# Mutations in an antibody Fv against a response regulator receiver domain

The binder, an antibody Fv, covered two helices and the neighboring loops of its target, a response regulator receiver domain-containing protein. This surface mixed leucines and other nonpolar residues with lysines, glutamates and asparagines.

Target sequence: MAKEILLIDDDAITNFLNQNLIEQKIKGIPISIFYNGLEGLKYIKNNPDKHYIVFLDINMPVMNGWEFIEAVDSLTVETNVEIHVLTSSINPGDRERANGLPNVDSFIEKPLDELAMESFMVAKLKKPL

Starting Fv: VH: EVKLQESGAELVKPGASVKLSCKASGYTFTDDVIDWVKQRPGQGLEWIGNINIGSGYTNYNEKFKNKATLTVDTSSSTAYMQLSSLTSDDSAVYYCAREVTKPTEGQLVEEKFWGQGTSVTVSS VL: DIVMTQSQKFMSTSVGDRVSITCKASQNIYELLSWYQQKPGKSPKPLIYWTTRRNTGVPDRFTGSRSGTDFTLTISNVQSEDLADYFCEQEFTPPNTFGAGTKLELK

The predicted pose of the binder on its target:
């Protein structure tokens, strides 16, 4: 099953910086950028036969990150979606909420930096191996 | 401009099969999705299914899973729908529709284009 | 399957009026609701996508709105060319489903 990374964030600068960092650390996995949850959801729904690794902002227009998490779980097509919340939210309830959701794999405070990526890479290598 | 040209009207006998075509002109996107929709006279619209032109991935309405087969020819930008074991209930106008998503002013804009429809008449 | 209900089969109006056509989803479909116009012998014409966004070339007298699972197409300053059938469609999850339609008629 082919893998694809989705960056879902309404901030274009954040998406650009995160794309560049991820491309430095991970080769051979395509990255797609979406500016709200709805765009990302439609892409997954129309291409459900991939393993998606999603870096997901919470505060977005049209469909926020919480709505995206719920909607993906409610699709009638089988999907393989790994969700990493990546947000600048300082609301302590957001981390607690994300930890209570079984389909959320991690919660990461912005910015995505080299230390966070190295921790992510170690976890992914253990899982595939 | 994206245009969808559907094949011409069909008059067929019960039990036969028919293959309808939907040709996109203008541009070809490998990740486009083509929807197929049925409309019987004086009735509403029923979604048959869709196909991703690039991947060939299909979704079928369960009602039509044993009736319709969706395929694509990416080299000609043509989607096909074969209807099998035709009955009078299959007499309808069949539409294809293509969704195109493009960035405009930093946002994605979604446009949907419909073909003119293909009339299928099943009669003895 | 998600049921899309348009409770009004017919609506009578006059040129210049404001009319509202409703569509109710049987479950949450988020913003993935489209509105179409259809005239006799023609293919459906897209009006609204993602609940509120007008398709290219659609006059701004057509507006869409949502309250939960209740969706509304509003036509302000109705024109004679607006007399047609109007359908909603959910595109959230397969199978896509349509409302039965509302026919807008002249008084």
């Amino acid at each position: 099953m082919a893998k694809e990374i989705l960056l879902i964030d309404d901030d274009a600068i954040t998406n650009f910086l995160n794309q560049n960092l991820i491309e430095q650390k991970i080769k051979g996995i395509p990255i797609s950028i979406f500016y709200n949850g709805l765009e990302g959801l439609k892409y997954i729904k129309n291409n459900p036969d991939k393993h998606y690794i999603v870096f997901l902002d919470i505060n977005m227009p049209v469909m926020n990150g919480w709505e995206f998490i719920e909607a993906v779980d409610s699709l009638t097509v089988e999907t393989n979606v790994e969700i990493h919340v990546l947000t600048s939210s300082i609301n302590p309830g957001d981390r607690e909420r994300a930890n209570g959701l079984p389909n959320v794999d991690s919660f990461i405070e912005k910015p995505l930096d080299e230390l966070a990526m190295e921790s992510f890479m170690v976890a992914k290598l253990k899982k595939p191996l | 401009e994206v245009k969808l040209q559907e094949s011409g009207a069909e008059l067929v006998k019960p039990g036969a099969s028919v293959k309808l075509s939907c040709k996109a002109s203008g541009y070809t996107f490998t990740d486009d999705v083509i929807d197929w929709v049925k409309q019987r006279p004086g009735q509403g619209l029923e979604w048959i299914g869709n196909i991703n032109i690039g991947s060939g991935y299909t979704n079928y309405n369960e009602k039509f899973k044993n009736k319709a087969t969706l395929t694509v020819d990416t080299s000609s930008s043509t989607a096909y729908m074969q209807l099998s074991s035709l009955t009078s209930d299959d007499s309808a106008v069949y539409y294809c529709a293509r969704e195109v998503t493009k960035p405009t002013e930093g946002q994605l804009v979604e446009e949907k284009f419909w073909g003119q429809g293909t009339s299928v008449t099943v009669s003895s | 399957d998600i049921v899309m209900t348009q409770s009004q089969k017919f609506m009578s109006t006059s040129v210049g009026d404001r009319v509202s056509i409703t569509c109710k989803a049987s479950q949450n479909i988020y913003e993935l609701l489209s509105w179409y116009q259809q005239k006799p012998g023609k293919s459906p014409k897209p009006l609204i996508y993602w609940t509120t966004r007008r398709n290219t070339g659609v006059p701004d007298r057509f507006t869409g709105s949502r309250s939960g699972t209740d969706f509304t197409l509003t036509i302000s300053n109705v024109q004679s060319e607006d007399l047609a059938d109007y359908f909603c469609e959910q595109e959230f999850t397969p199978p896509n489903t349509f409302g039965a339609g509302t026919k807008l008629e002249l008084k």

All structures were computed, and every effect on binding described here came from a calculated interface score rather than an experiment. Binder residues carry the prefix H: for the heavy chain or L: for the light chain, and residues without a prefix belong to the target. Numbering is sequential along each chain, not by an antibody scheme. Each design was made from the running best, initially the starting Fv.

## Design 1: H:Asn59 to Thr, L:Phe92 to Trp, L:Pro94 to Thr

H:Asn59 in CDR-H2 grazed Lys45 and Val77. In CDR-L3, L:Phe92 lay against Leu41, Ala71, Ser74 and Leu75, while L:Pro94 touched Val77 and hydrogen-bonded through its backbone to Thr76. Predicted binding was far weaker with the three mutations, and no reliable pose emerged. Tryptophan may have been too bulky for the site, but its effect was not isolated.

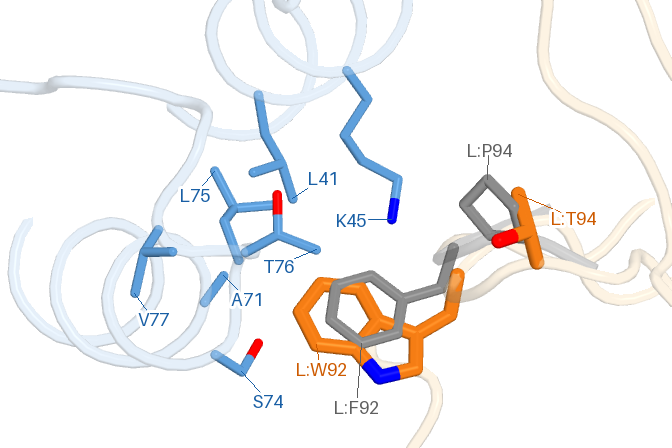
L:Phe92 to Trp and L:Pro94 to Thr near Leu41, Leu75, Thr76 and Val77, with old side chains gray, new ones orange and target residues blue. Each close-up shows one of several predicted models, with close polar atoms joined by dashes; the description keeps to bonds found in a majority of the models.

## Design 2: H:Gln107 to His

H:Gln107 in CDR-H3 had no consistent contact with the target. The mutation was predicted to be harmless but brought no gain, and it was not kept. Histidine only brushed Tyr35 and Glu39, suggesting a peripheral position, while H:Glu110 added packing against Lys42.

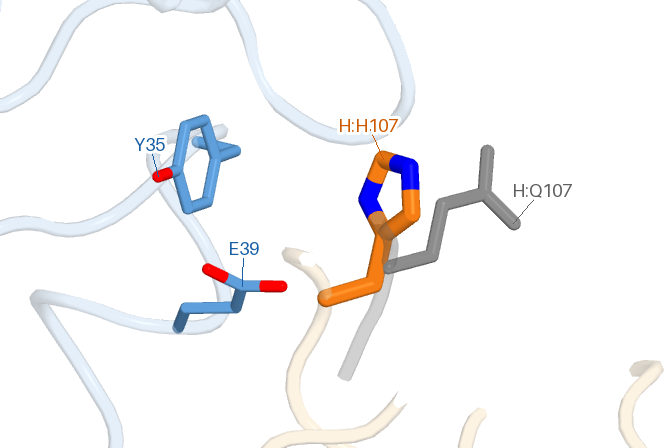
H:Gln107 to His, with Tyr35 and Glu39.

## Design 3: L:Leu32 to Asp

L:Leu32 in CDR-L1 rested on Leu38 and Lys42, one helical turn apart. The aspartate variant was a poorer predicted binder. In a shifted pose, L:Asp32 and L:Glu91 formed salt bridges with Lys42, and L:Arg53 formed one with Glu39. However, L:Tyr30 lost its hold on Glu70, and H:Asn52 lost its hydrogen bond to the Asn46 backbone. The new charge pairs apparently could not repay the lost packing and hydrogen bonds.

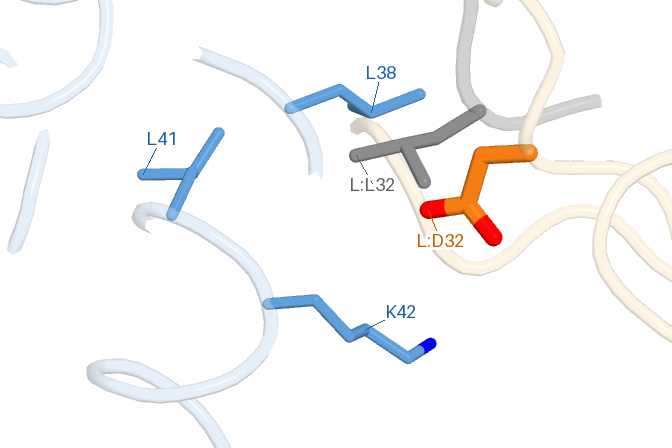
L:Leu32 to Asp, with Leu38, Leu41 and Lys42.

## Design 4: L:Leu32 to Tyr, L:Trp50 to Lys, L:Phe92 to Asp

L:Leu32 and the CDR-L2 residue L:Trp50 both covered Leu38 and Lys42, with the tryptophan also reaching Glu39. L:Phe92 spanned Leu41, Ala71, Ser74 and Leu75. This design was far inferior by the score and could not be placed with confidence. Putting charges where two aromatic rings had met largely nonpolar surface was a plausible cause.

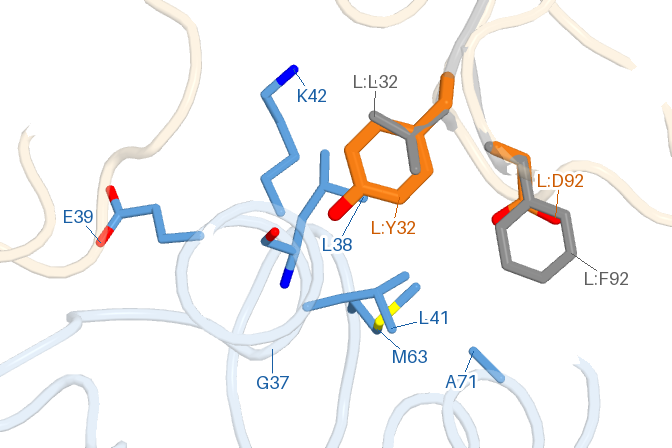
L:Phe92 to Asp and L:Leu32 to Tyr, overlaid on the earlier pose near Leu38, Leu41, Lys42 and Ala71.

## Design 5: H:Asn52 to His, L:Phe92 to Glu, L:Pro94 to Ser

H:Asn52 in CDR-H2 hydrogen-bonded to Asn47 and the Asn46 backbone. L:Phe92 occupied the patch around Leu41 and Leu75, and L:Pro94 met Thr76 and Val77. Together the mutations were predicted to destabilize the complex.

The pose moved, leaving H:His52 against Pro48, L:Glu92 with a backbone hydrogen bond to Lys45, and L:Ser94 without a steady partner. H:Pro103 reached Ser32, Phe34 and Tyr43, but H:Val33 left Asn46, and L:Tyr30 lost its Glu67 contact and Glu70 hydrogen bond. These scattered losses probably outweighed the gains.

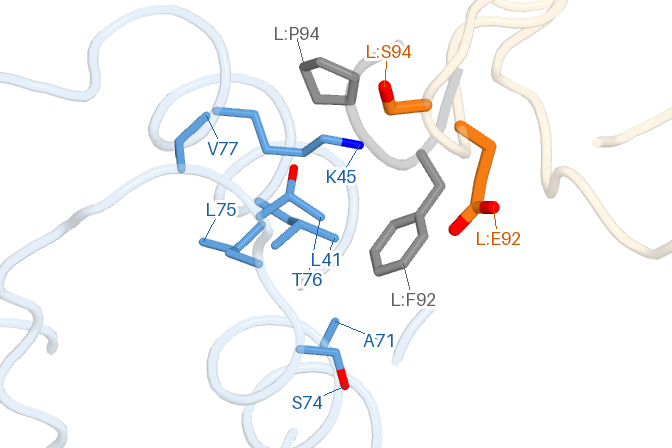
L:Phe92 to Glu and L:Pro94 to Ser, with Leu41, Lys45, Leu75, Thr76 and Val77.

## Design 6: L:Tyr30 to Arg

L:Tyr30 in CDR-L1 lay across Met63, Glu67, Glu70 and Ala71 and hydrogen-bonded to Glu70. Arginine was predicted to be very harmful, and the model gave no dependable pose. Although the glutamates offered charge partners, a flexible cation seemingly could not replace the flat ring.

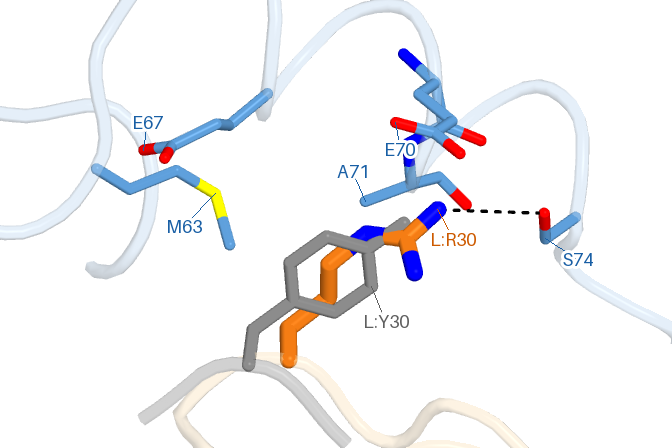
L:Tyr30 to Arg, with Met63, Glu67, Glu70 and Ala71.

## Design 7: L:Tyr30 to Ala

Alanine removed both the ring that covered Met63 and Ala71 and the hydroxyl available to Glu70. Predicted binding was much weaker, with the pose left uncertain. A methyl group was presumably too small to span this patch.

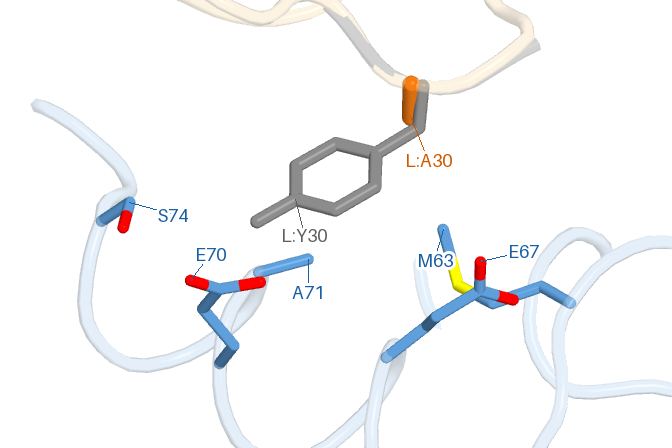
L:Tyr30 to Ala, overlaid on the earlier pose near Met63, Glu70 and Ala71.

## Design 8: L:Tyr30 to Gly

Glycine took away the whole side chain facing Met63, Glu67, Glu70 and Ala71. The result was a far poorer predicted binder with no trustworthy placement. Extra loop flexibility may have contributed, but loss of the tyrosine was the simplest explanation common to arginine, alanine and glycine.

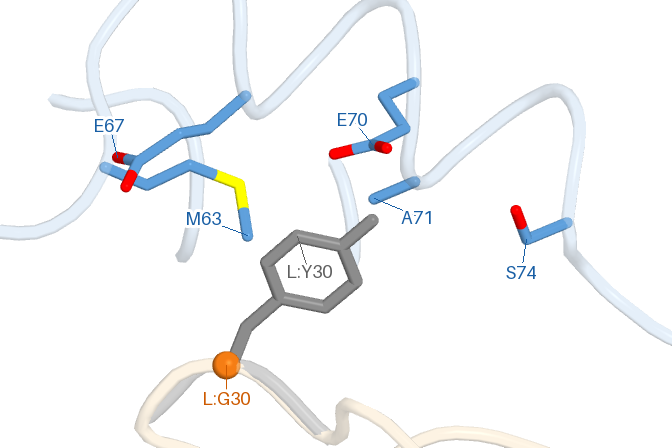
L:Tyr30 to Gly, overlaid on the earlier pose near Met63, Glu67 and Glu70.

## Design 9: H:Leu108 to Ala, L:Tyr30 to Lys, L:Pro94 to Arg

H:Leu108 in CDR-H3 leaned on Glu39, L:Tyr30 covered the patch around Met63 and Glu70, and L:Pro94 met Thr76 and Val77. The combination was predicted to destabilize the complex severely, and its contacts could not be assigned. Losing the tyrosine may have been enough, so little could be learned about the other two mutations.

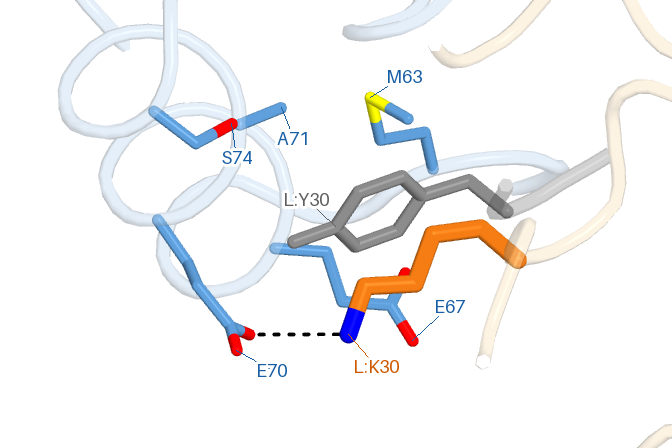
L:Tyr30 to Lys, with Met63, Glu67, Glu70 and Ala71.

## Design 10: L:Glu31 to Ile

L:Glu31 in CDR-L1 touched Leu38. Predicted binding was essentially unchanged, and the starting Fv remained the running best. Isoleucine also touched Leu38, while L:Phe92 gained a backbone hydrogen bond to Lys45 and L:Trp50 lost contact with Glu39. The position appeared to accept either a charged or a nonpolar side chain.

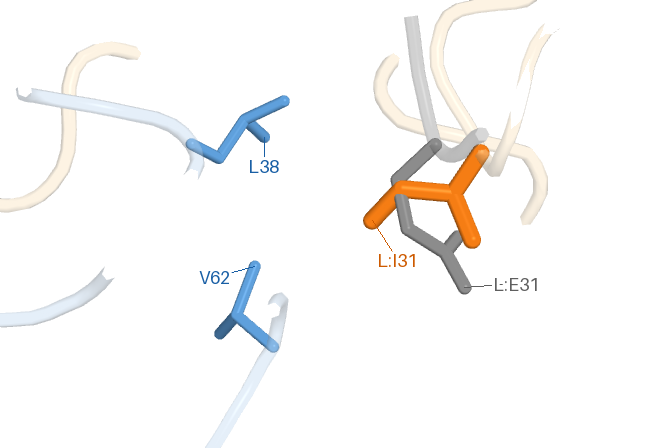
L:Glu31 to Ile, with Leu38 and Val62.

## Design 11: H:Gly106 to Trp, L:Leu32 to Phe, L:Phe92 to His

H:Gly106 in CDR-H3 skimmed Tyr35, L:Leu32 sat on Leu38 and Lys42, and L:Phe92 filled the patch around Leu41 and Leu75. By the score this design was greatly inferior, and no convincing pose was found. Crowding by the larger residues or the polarity of histidine could have been responsible.

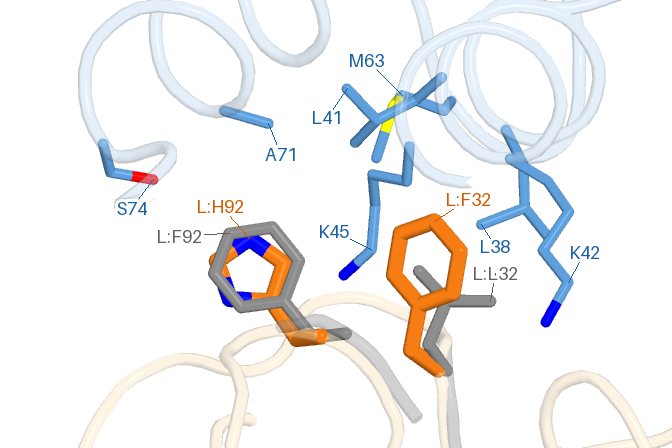
L:Phe92 to His and L:Leu32 to Phe, with Leu38, Leu41, Lys42 and Ala71.

## Design 12: H:Thr101 to Leu

H:Thr101 in CDR-H3 made no lasting target contact. Leucine gave a better predicted binder, which became the running best. H:Leu101 packed against Lys42, L:Leu32 reached Lys45, and the L:Phe92 backbone hydrogen-bonded to Lys45, although the salt bridge from H:Glu110 to Lys42 was lost. Lysine has a long hydrocarbon stem beneath its charge, and leucine probably covered it better than the shorter, polar threonine could.

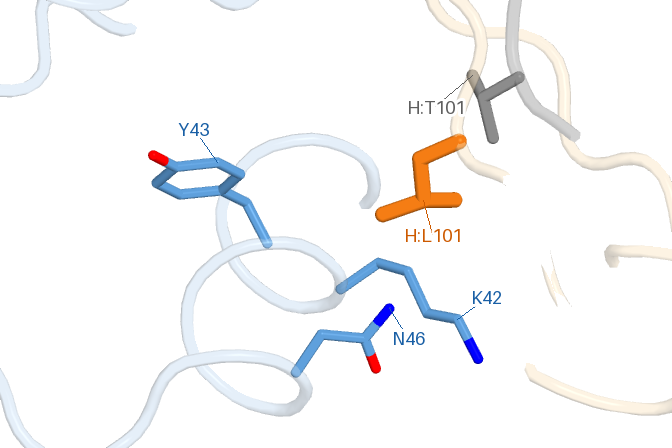
H:Thr101 to Leu, with Lys42, Tyr43 and Asn46.

## Design 13: H:Gln107 to His

In the new running best, H:Gln107 lightly touched Tyr35 and Glu39. Histidine again left predicted binding about the same and was not carried forward. It now hydrogen-bonded to Glu39, but such a bond at the rim may have done little more than replace one to water.

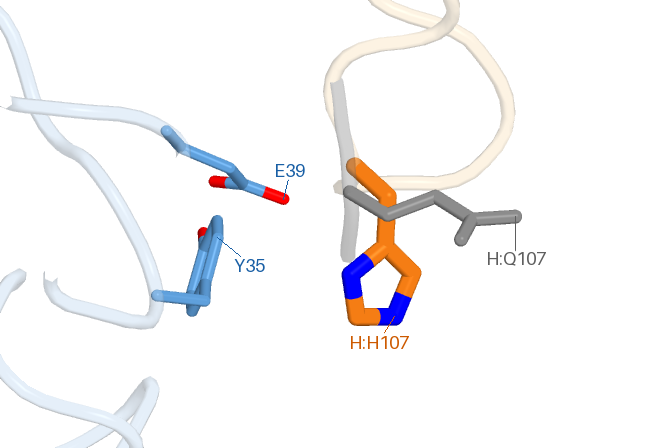
H:Gln107 to His, beside Tyr35 and Glu39.

## Design 14: H:Glu99 to Gly

H:Glu99 in CDR-H3 formed a salt bridge with Lys42. Its replacement was predicted to be harmful. Glycine made no steady contact, and H:Glu110 regained its own bridge to Lys42 without making up the difference. This suggested that the placement of the acid mattered, though glycine may also have loosened the loop.

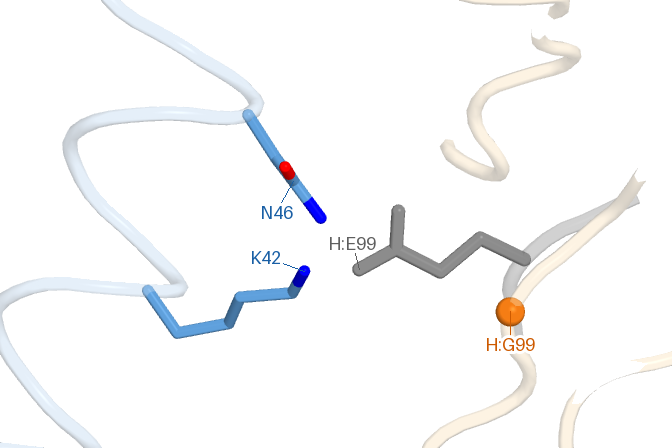
H:Glu99 to Gly, with Lys42 and Asn46.

## Design 15: L:Leu32 to Ala

L:Leu32 now lay against Leu38 and Lys45. With alanine, predicted binding was weaker than for the running best. Of the two contacts, only Leu38 remained. H:Tyr57 traded Asp49 for Val77, L:Glu31 reached Val62, and L:Arg53 paired with Glu39, but the hydrogen bonds from H:Asn52 to Asn47 and L:Tyr30 to Glu70 disappeared. Aspartate had also cost the latter bond, so leucine likely helped seat the surrounding loops.

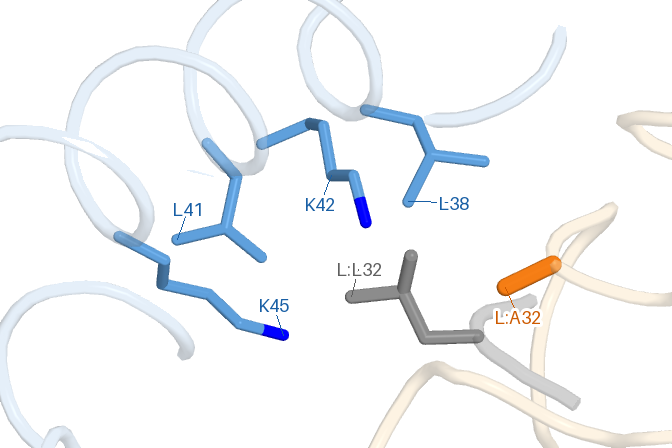
L:Leu32 to Ala, with Leu38, Leu41, Lys42 and Lys45.

## Design 16: H:Asp31 to Ser, L:Glu91 to Asp, L:Thr93 to Asn

H:Asp31 in CDR-H1 made only glancing contact with Tyr43, Asn46 and Asn47. In CDR-L3, the L:Glu91 backbone hydrogen-bonded to Lys45, while L:Thr93 rested on Leu75 and Thr76 and hydrogen-bonded to the latter. The design was superior by the score and became the running best.

H:Ser31 packed against Tyr43 and hydrogen-bonded to Asn47 and, through its backbone, to Asn46. L:Asp91 kept the Lys45 bond and added a salt bridge with Lys42. L:Asn93 retained the threonine's contacts and also bonded to the Ser74 backbone, while L:Pro94 lost its bond to Thr76. A closer polar fit probably explained the gain, but no single mutation could be credited.

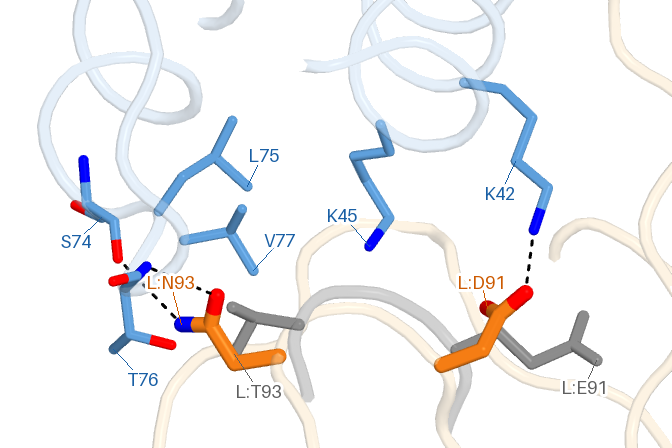
L:Thr93 to Asn and L:Glu91 to Asp, with Lys42, Lys45, Ser74 and Thr76.

## The mutations carried forward

Design 16 was the overall best and a far better predicted binder than the starting Fv. It combined H:Asp31 to Ser, H:Thr101 to Leu, L:Glu91 to Asp and L:Thr93 to Asn, and its interface was modelled with confidence.

Final Fv: VH: EVKLQESGAELVKPGASVKLSCKASGYTFTSDVIDWVKQRPGQGLEWIGNINIGSGYTNYNEKFKNKATLTVDTSSSTAYMQLSSLTSDDSAVYYCAREVLKPTEGQLVEEKFWGQGTSVTVSS VL: DIVMTQSQKFMSTSVGDRVSITCKASQNIYELLSWYQQKPGKSPKPLIYWTTRRNTGVPDRFTGSRSGTDFTLTISNVQSEDLADYFCEQDFNPPNTFGAGTKLELK

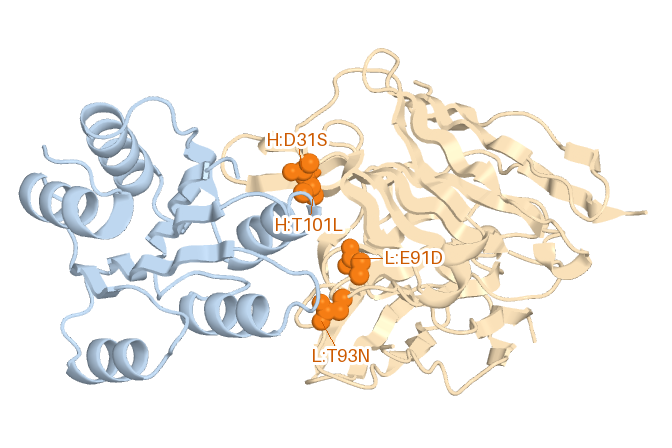
The whole final complex, with the target pale blue, the binder pale orange and the side chains that differ from the start as orange spheres.

## What the predictions favored

The predictions favored aromatic and aliphatic side chains over the two helices. The clearest cases were L:Tyr30 against Met63, Glu70 and Ala71, and L:Leu32 against Leu38 and Lys45. L:Phe92 near Leu41 and Leu75, L:Trp50 over Leu38 and L:Pro94 on Val77 also seemed worth preserving, although they were changed only alongside other residues.

Lys42 was best served by both nonpolar cover from H:Leu101 and a well-placed acid, H:Glu99, joined in the final design by L:Asp91. Small, neutral hydrogen-bonding residues appeared to suit the helix ends: H:Ser31 and H:Asn52 at Asn46 and Asn47, and L:Asn93 at Ser74 and Thr76. The mutations tried at H:Gln107 and L:Glu31 made little difference.

The predictions argued against replacing L:Tyr30, shrinking L:Leu32 or making it acidic, removing the acid of H:Glu99, and giving up established nonpolar packing in exchange for extra salt bridges.